# A nanobody against superoxide dismutase, question by question

The starting design is a nanobody that rests its three binding loops, CDR1, CDR2 and CDR3, on a largely helical surface of superoxide dismutase. Every structure and binding outcome here is computed, and none is an experimental finding.

Target: MAPVTEQNAGRASTETRHTLPPLPYDFAALEPYIDAQTMQIHHDKHHQAYITNLNNALNKHPELFDKSLEELLRGINSIPEDIRTTVRNNGGGHHNHSLFWTIMAPAGNGGGGEPSAKLADGIKRTFGEFAKLKEQLSNAATTHFGSGWGWLTVANGKLEIGSRPNQDSPVMDGKVPILGVDVWEHAYYLKYQNRRPDYVTAWWNVVNWDEVARRYAAAL

Starting binder: EVQLVESGGGVVQPGGSLRLSCAASGFDLDVYATYWYRQAAGIERELIASIHFYDITEYVDSVKGRFTISRDNSENTMYLQMNSLRAEDTGLYYCAKPADGPGFGFGQVRRGDLVWGQGTLVTVSS

This is the structural model for those sequences.
């Protein structure tokens, strides 16, 4: 290994580069709701591409590797203009997908069911009942025009539902995402084609409510 | 550092075939949706073919059955196979990708949000 030292090649900073988090379950673990081939390609290729693009952009301003992904997104307007859009799209993609894998789990083994504890109380206060949350988030995701995400977020201690285009993260607006459904076609098209509503309906069976509840509690 | 370089244009007789190439650098072709546009003299560029993730393809009616978009991800190159060429297929052919992310929703391409190649000229003359 060349002693490339920290001077020129030291800015490569491979120790601080963003990396692909491992999938917390096997590629087939979300069947029959999300097919194994989609999970493999979505994680190994799509998420990895966002990371690669993010790292390439940050190499142009290596001091930004000292910031966490959330700090980059929260401070998006302070990112140098020459990489700002790339960081928004690819940092957003990396953040969104990192969350996505963790808020899902195999149906009947951490996935599906209903929220509990403080999250269930928050949902009741905000939406009246869990069925209304499902209806409103499903509608936001299904009717979002184009590629994007449906989101459940915490802002000022309150739950909110919305959708965002492309890979825009709620973090960029000071909101804390706790549950998201990816409605980019890469998330569902192999199994569901144009039937986004069927995918969203199926996705509820794999939501990891324990993780969502942990994220909710941390956001208060 | 993102570049798209078209090649393979030329002069061909009606009924003939050409294969255009679009060599891509600076992004991963198998993740991005990519497009072929053409521009006839005096007309705005028109989208003629798209290839998306999972190799899902779309075509305008005027080229369906005659043109095939494809890609070789190991070479990071997109292709347009053009068969049964007609005089009205004459024009500059451009490949394009989304500027700031892997793609748009299907059918949601916004021309102002694309990165373009330089174009390759196809002339179909009798």
């Amino acid at each position: 290994m060349a002693p490339v030292t920290e001077q020129n090649a030291g800015r490569a900073s491979t120790e601080t580069r963003h990396t692909l988090p491992p999938l917390p379950y096997d590629f087939a673990a979300l069947e029959p709701y999300i097919d194994a081939q989609t999970m493999q390609i979505h994680h190994d290729k799509h998420h990895q591409a966002y990371i690669t693009n993010l790292n390439n952009a940050l190499n142009k301003h290596p001091e930004l590797f000292d910031k966490s992904l959330e700090e980059l997104l929260r401070g998006i307007n302070s990112i140098p203009e020459d990489i700002r859009t790339t960081v928004r799209n690819n940092g957003g993609g990396h953040h969104n997908h990192s969350l996505f894998w963790t808020i899902m789990a195999p149906a009947g083994n951490g996935g599906g069911g209903e929220p509990s504890a403080k999250l269930a109380d928050g949902i009741k206060r905000t939406f009246g009942e869990f069925a209304k949350l499902k209806e409103q988030l499903s509608n936001a995701a299904t009717t979002h025009f184009g590629s994007g995400w449906g989101w459940l977020t915490v802002a000022n201690g309150k739950l909110e539902i919305g959708s965002r285009p492309n890979q825009d993260s709620p973090v960029m607006d000071g909101k804390v995402p706790i549950l998201g459904v990816d409605v980019w076609e890469h998330a569902y098209y192999l199994k569901y084609q144009n039937r986004r509503p069927d995918y969203v309906t199926a996705w509820w069976n794999v939501v990891n409510w324990d993780e969502v509840a942990r994220r909710y509690a941390a956001a208060l | 550092e993102v570049q798209l370089v078209e090649s393979g244009g030329g002069v061909v007789q009606p009924g003939g075939s050409l294969r255009l190439s679009c060599a891509a650098s600076g992004f991963d072709l198998d993740v991005y949706a990519t497009y072929w546009y053409r521009q006839a003299a005096g007309i705005e560029r028109e989208l003629i073919a798209s290839i998306h993730f999972y190799d899902i393809t779309e075509y305008v009616d005027s080229v369906k059955g005659r043109f095939t978009i494809s890609r070789d991800n190991s070479e990071n190159t997109m292709y347009l196979q053009m068969n049964s060429l007609r005089a009205e297929d004459t024009g500059l052919y451009y490949c394009a990708k989304p500027a700031d992310g892997p793609g748009f929703g299907f059918g949601q391409v916004r021309r102002g949000d694309l990165v373009w190649g330089q174009g390759t000229l196809v002339t179909v003359s009798s």

Numbering runs sequentially along each chain and follows no antibody scheme. All substitutions are in the binder.

CDR1 lies along the target's K45, H46 and N53. CDR2 sets the rings of its F53 and Y54 among target I41, H46, E185 and H186, while CDR3 reaches across target Y50, T85, F145 and Y189. This design is our first running best.

## The loops across the target's helices

Q: Binder V31 in CDR1 touches target K45 and H46, and binder F53 touches target H46, E185 and H186. What do V31N and F53N together do to predicted binding?

A: It becomes much weaker, and the binder cannot be placed reliably. Polar amides probably make poor replacements for this nonpolar packing.

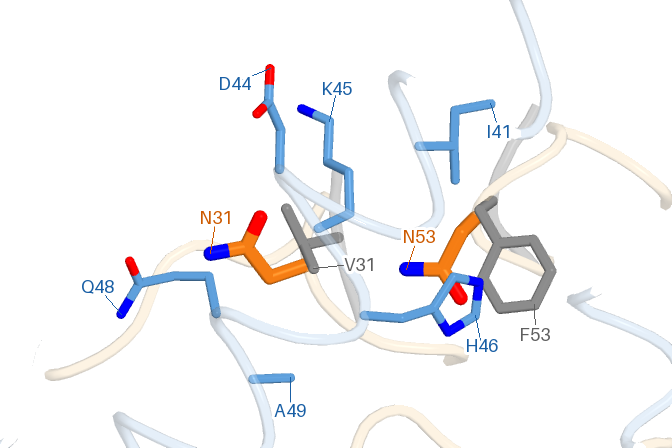
F53N and V31N (old side chains gray, new orange) near target I41, K45 and H46 (blue), with the old binder overlaid on the new pose. The close-ups each come from a single predicted structure, whose polar contacts are dashed; the text goes by what most predictions agree on, which may be fewer bonds.

Q: Binder V31 leans on target K45 and H46, and the backbone of G105 in CDR3 hydrogen-bonds to target S147. Is V31T with G105R favourable or unfavourable?

A: Strongly unfavourable in the prediction, which leaves the pose uncertain. Added polarity at 31 or lost glycine flexibility at 105 could be responsible.

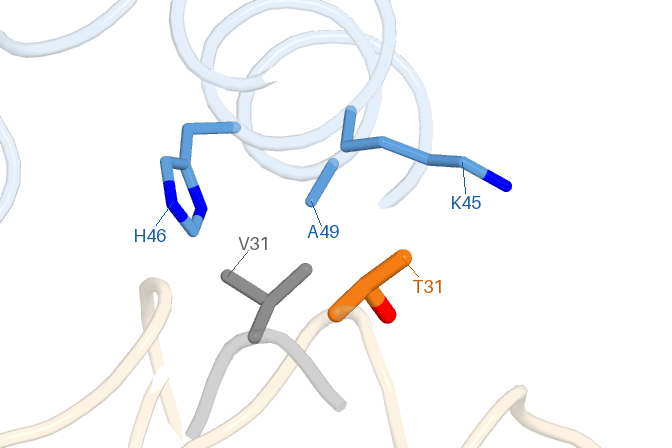
V31T beside target K45, H46 and A49.

Q: I56 in CDR2 rests against target Y189, while G101 in CDR3 has no steady partner. Does I56V with G101S improve binding?

A: No, predicted binding is worse. Valine may reach the tyrosine less well, but there is no dependable pose to confirm it.

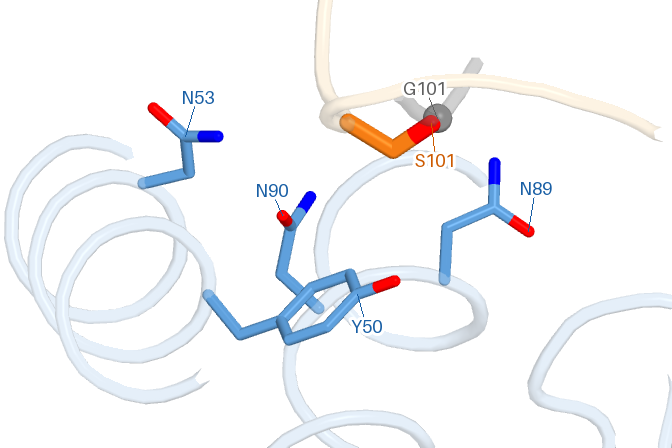
G101S near target Y50, N53, N89 and N90.

Q: Binder Y54 contacts target I41 and H186 and hydrogen-bonds to the latter's backbone; F106 in CDR3 covers target E185 and Y189. True or false: Y54R with F106P boosts affinity?

A: False; predicted affinity falls steeply, and no clear placement emerges. Losing both rings plausibly costs packing, and proline may also distort CDR3.

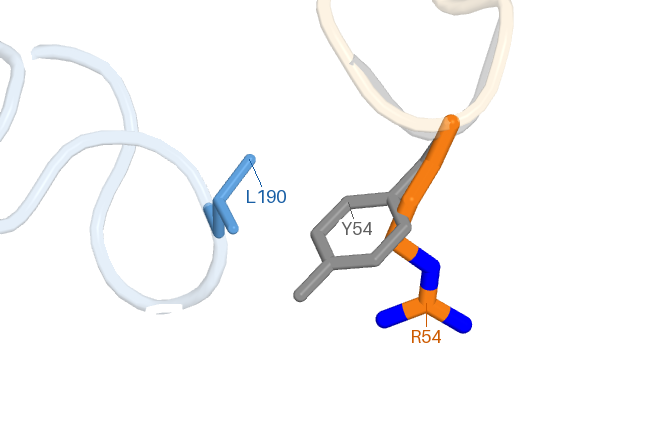
Y54R near target L190, with the old binder overlaid on the new pose.

## CDR3 and the CDR1 contact at target K45

Q: D30 in CDR1 forms a salt bridge with target K45, and D100 in CDR3 touches target T85. What follows from D30S with D100Y?

A: Predicted binding becomes stronger, and both substitutions enter the running best. S30 has no steady contact, but Y100 still meets target T85, and its backbone hydrogen-bonds to target N89 and N90. Better seating of CDR3 may outweigh the lost bridge, though this trial cannot separate the two changes.

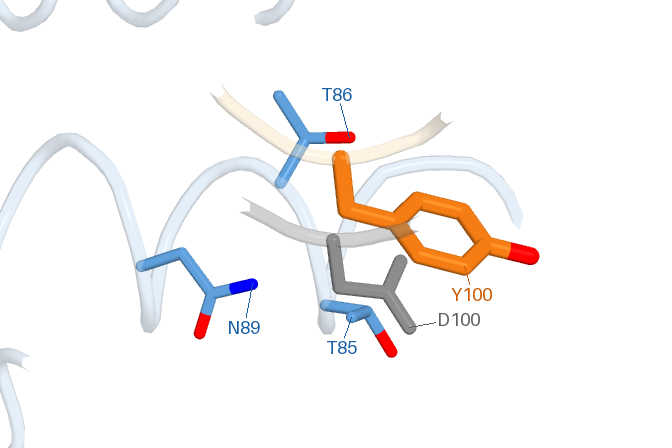
D100Y beside target T85, T86 and N89.

Q: Binder S30 is now unpartnered. In CDR3, P102 rests on target Y50, and G105 grazes target S147 and E185. Are S30D, P102F and G105R together favourable or unfavourable?

A: Unfavourable, as modelled, so the running best stands. D30 regains its bridge, F102 lies among target H46, A49, Y50 and H186, and R105 meets target Y189 and pairs with E185. However, the pose shifts, parting binder F53, Y54 and Y100 from their packing against target E185, H186 and T85, respectively. Those losses may exceed the gains.

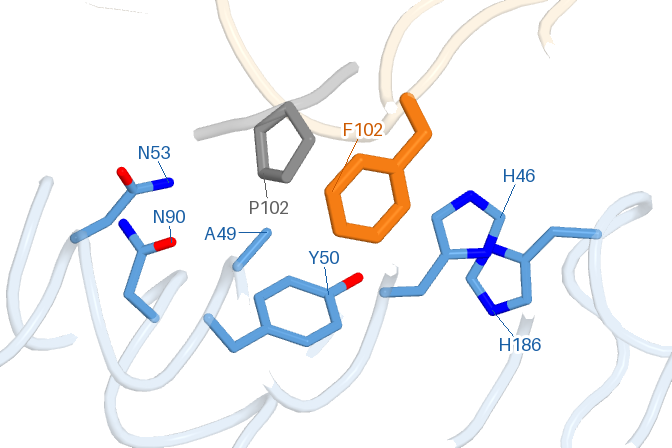
P102F among target H46, A49, Y50 and H186.

Q: Start again with binder P102 on target Y50 and binder G105 skimming target S147 and E185. Do P102F and G105R alone improve binding?

A: No, predicted binding is far worse, with no trustworthy pose. Only position 30 differs from the previous trial, so the aspartate's salt bridge probably softened that loss.

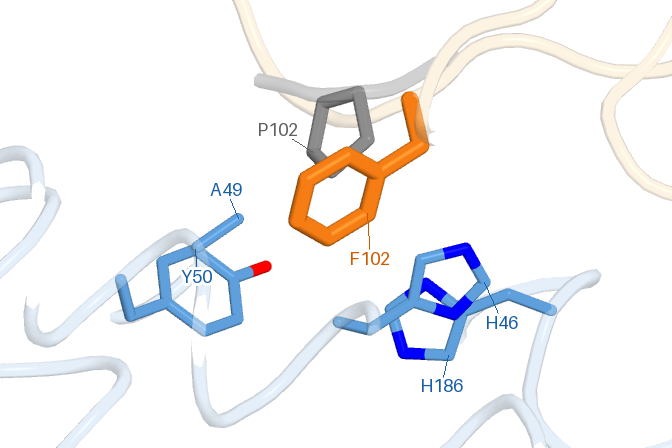
P102F near target H46, A49, Y50 and H186, with the old binder overlaid on the new pose.

## The aromatic residues of CDR2 and CDR3

Q: Binder Y54 now touches target I41, H186 and L190 and keeps its hydrogen bond. Binder S30 is free, and P102 meets target Y50. True or false: S30D, Y54F and P102F together raise affinity?

A: False; computed affinity goes down. D30 bridges to target K45, F102 makes its broader contacts, and F54, lacking the hydroxyl, loses the hydrogen bond and lies against target Q37, T38, I41 and L190. The pose shifts, adding a bond from the binder's V31 backbone to target H46 and contact between binder F104 and target E185. Binder Y32, F53 and Y100 let go of target N53, E185 and T85, respectively, which may tip the balance.

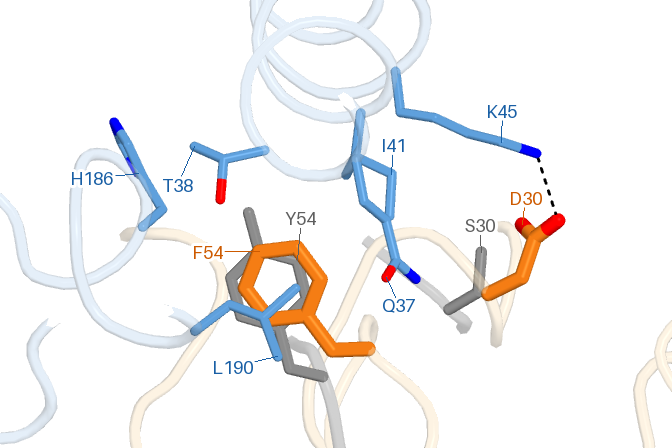
Y54F and S30D with target Q37, T38, I41, K45 and L190.

Q: Binder F53 contacts target H46, E185 and H186; binder G101 brushes target N53 and N90; binder F106 covers target E185 and Y189. What do F53V, G101R and F106L do?

A: Predicted binding weakens greatly, and the pose is unresolved. Smaller aliphatic side chains may leave gaps where the rings were, or arginine may crowd the loop.

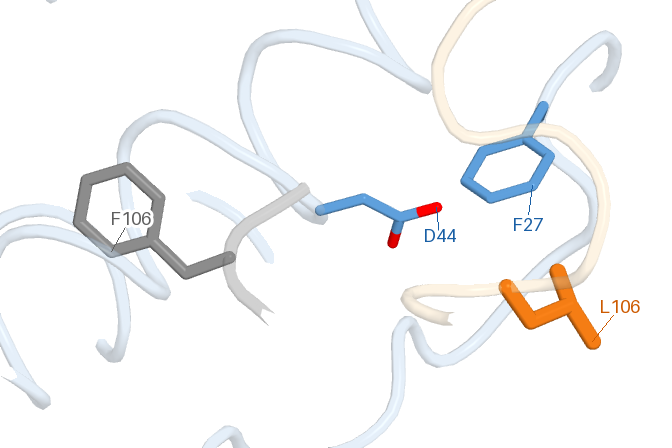
F106L near target F27 and D44, with the old binder overlaid on the new pose.

Q: Binder Y54 sits against target I41, H186 and L190, and binder P102 against target Y50. Is Y54F with P102F, keeping S30, favourable or unfavourable?

A: Very unfavourable in the prediction, with no reliable placement. The same pair fares less badly with D30, again suggesting that the bridge to target K45 helps.

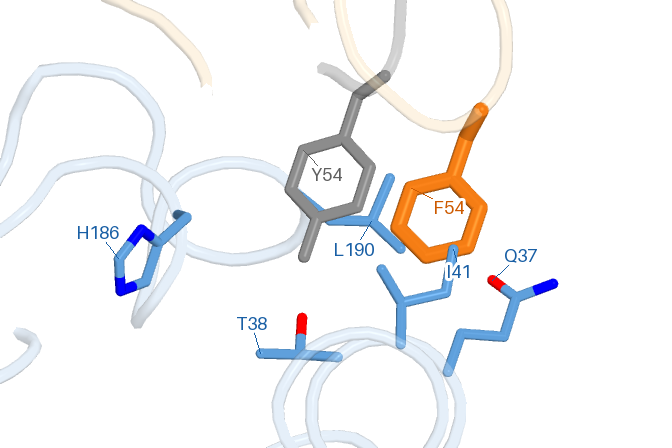
Y54F near target Q37, T38, I41, H186 and L190.

Q: Binder Y54 still meets target I41, H186 and L190, while binder Y100 touches target T85 and bonds through its backbone to N89 and N90. Does Y54I with Y100L improve binding?

A: No, modelled binding is much worse, and the pose is in doubt. Branched side chains may be unable to replace a flat ring at one or both sites.

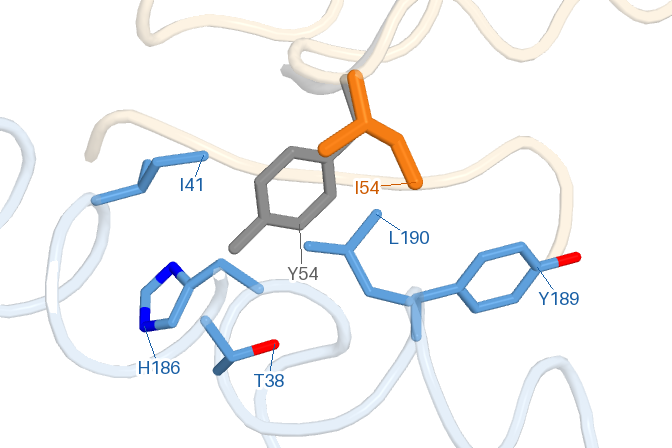
Y54I near target T38, I41, H186, Y189 and L190.

Q: Binder Y54 bonds to target H186, binder P102 meets target Y50, and binder G105 grazes target S147 and E185. True or false: Y54F, P102F and G105R together boost affinity?

A: False; predicted affinity drops sharply. In a shifted pose, F54 touches target I41 and L190, F102 spreads as before, and R105 reaches target Y189 without a salt bridge. Binder Y100 now leans on target N89 but loses its backbone bonds, possibly part of the cost.

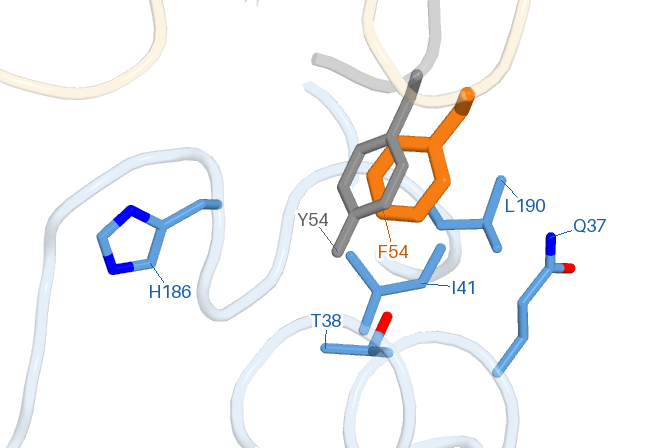
Y54F beside target Q37, T38, I41, H186 and L190.

Q: Binder F53 lies on target H46, E185 and H186, and binder Y100 engages target T85, N89 and N90. What is the consequence of F53W with Y100H?

A: Predicted binding becomes weaker. W53 trades target E185 for W184, while H100 keeps the tyrosine's contacts and adds a hydrogen bond to target T86. These contacts do not explain the decline.

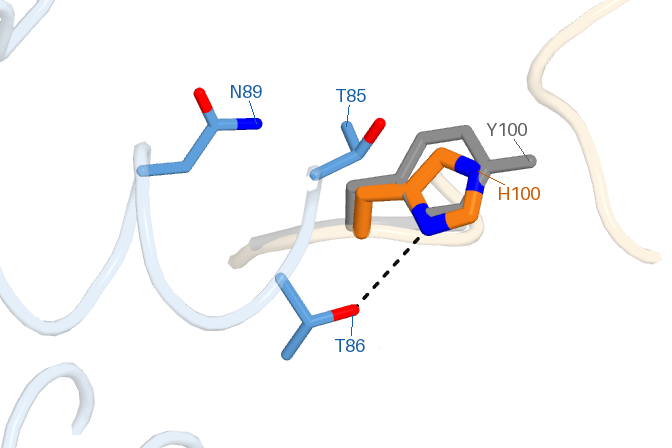
Y100H beside target T85, T86 and N89.

Q: H52 in CDR2 has no steady partner, binder Y54 meets target I41, H186 and L190, and binder P102 meets target Y50. Are H52N, Y54F and P102F together favourable or unfavourable?

A: Favourable, as predicted, and all three join the running best. F54 settles against target Q37, T38, I41 and L190, and F102 against target H46, A49, Y50 and H186. As the pose shifts, binder S30 and the V31 backbone hydrogen-bond to target K45 and H46, respectively, and binder F53 exchanges target E185 for I41. Binder Y32 and I56 release target N53 and Y189.

Without H52N, the same two phenylalanines fare far worse, so it makes the difference in this setting. Yet N52 has no steady target contact either. It may act indirectly, through the shape of CDR2.

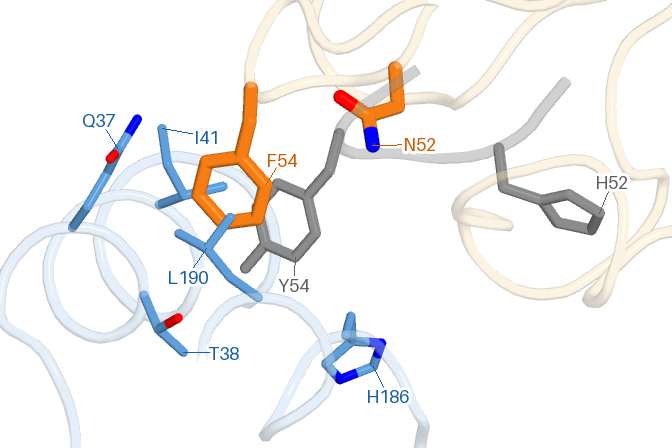
Y54F and H52N with target Q37, T38, I41, H186 and L190.

## The CDR1 edge

Q: D28 in CDR1 has no lasting target contact, and binder S30 hydrogen-bonds to target K45. Does D28E with S30D improve binding?

A: Yes, predicted binding improves, and both substitutions are kept. E28 remains unpartnered, while D30 forms a salt bridge with target K45. That charge pairing is the likelier cause, given the earlier comparisons at position 30, although E28 may contribute.

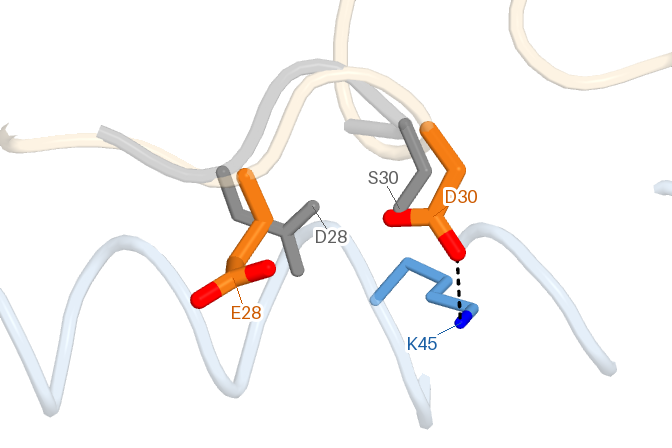
S30D and D28E with target K45.

## The interface as a whole

That last trial gives the overall best design, predicted to bind far better than the start. It carries D28E, H52N, Y54F, D100Y and P102F, with aspartate restored at 30.

Final binder: EVQLVESGGGVVQPGGSLRLSCAASGFELDVYATYWYRQAAGIERELIASINFFDITEYVDSVKGRFTISRDNSENTMYLQMNSLRAEDTGLYYCAKPAYGFGFGFGQVRRGDLVWGQGTLVTVSS

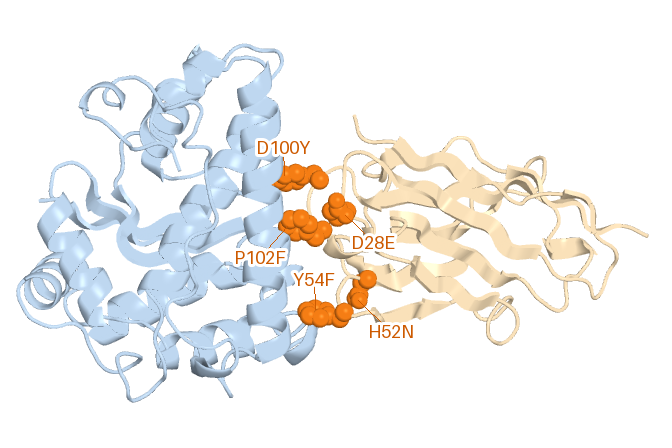
The final complex, with the target pale blue, the binder pale orange and side chains that differ from the start as orange spheres.

What does this target want from a binder? The predictions favour an aspartate at binder position 30 facing target K45, next to a valine at 31 whose backbone bonds to target H46. They also favour rings against the helices: binder F53 on target I41 and H46, binder F54 on target Q37, T38, I41 and L190, and binder F102 on target H46, A49, Y50 and H186. The last two bring a gain only alongside binder N52.

Elsewhere in the final CDR3, Y100 lies against target N89, N166 and W184 and hydrogen-bonds to the backbone of target Q167, a setting that appears to suit a polar aromatic. Binder F104 covers target Y189 and L190, and binder Q108 touches target E185 and hydrogen-bonds to Y189.

The predictions disfavour designs with non-aromatic residues at binder positions 53, 54 or 106, polar residues at 31, or replacements for the glycines at 101 and 105. Each of those substitutions comes with others, so the warnings apply most firmly to the combinations tried.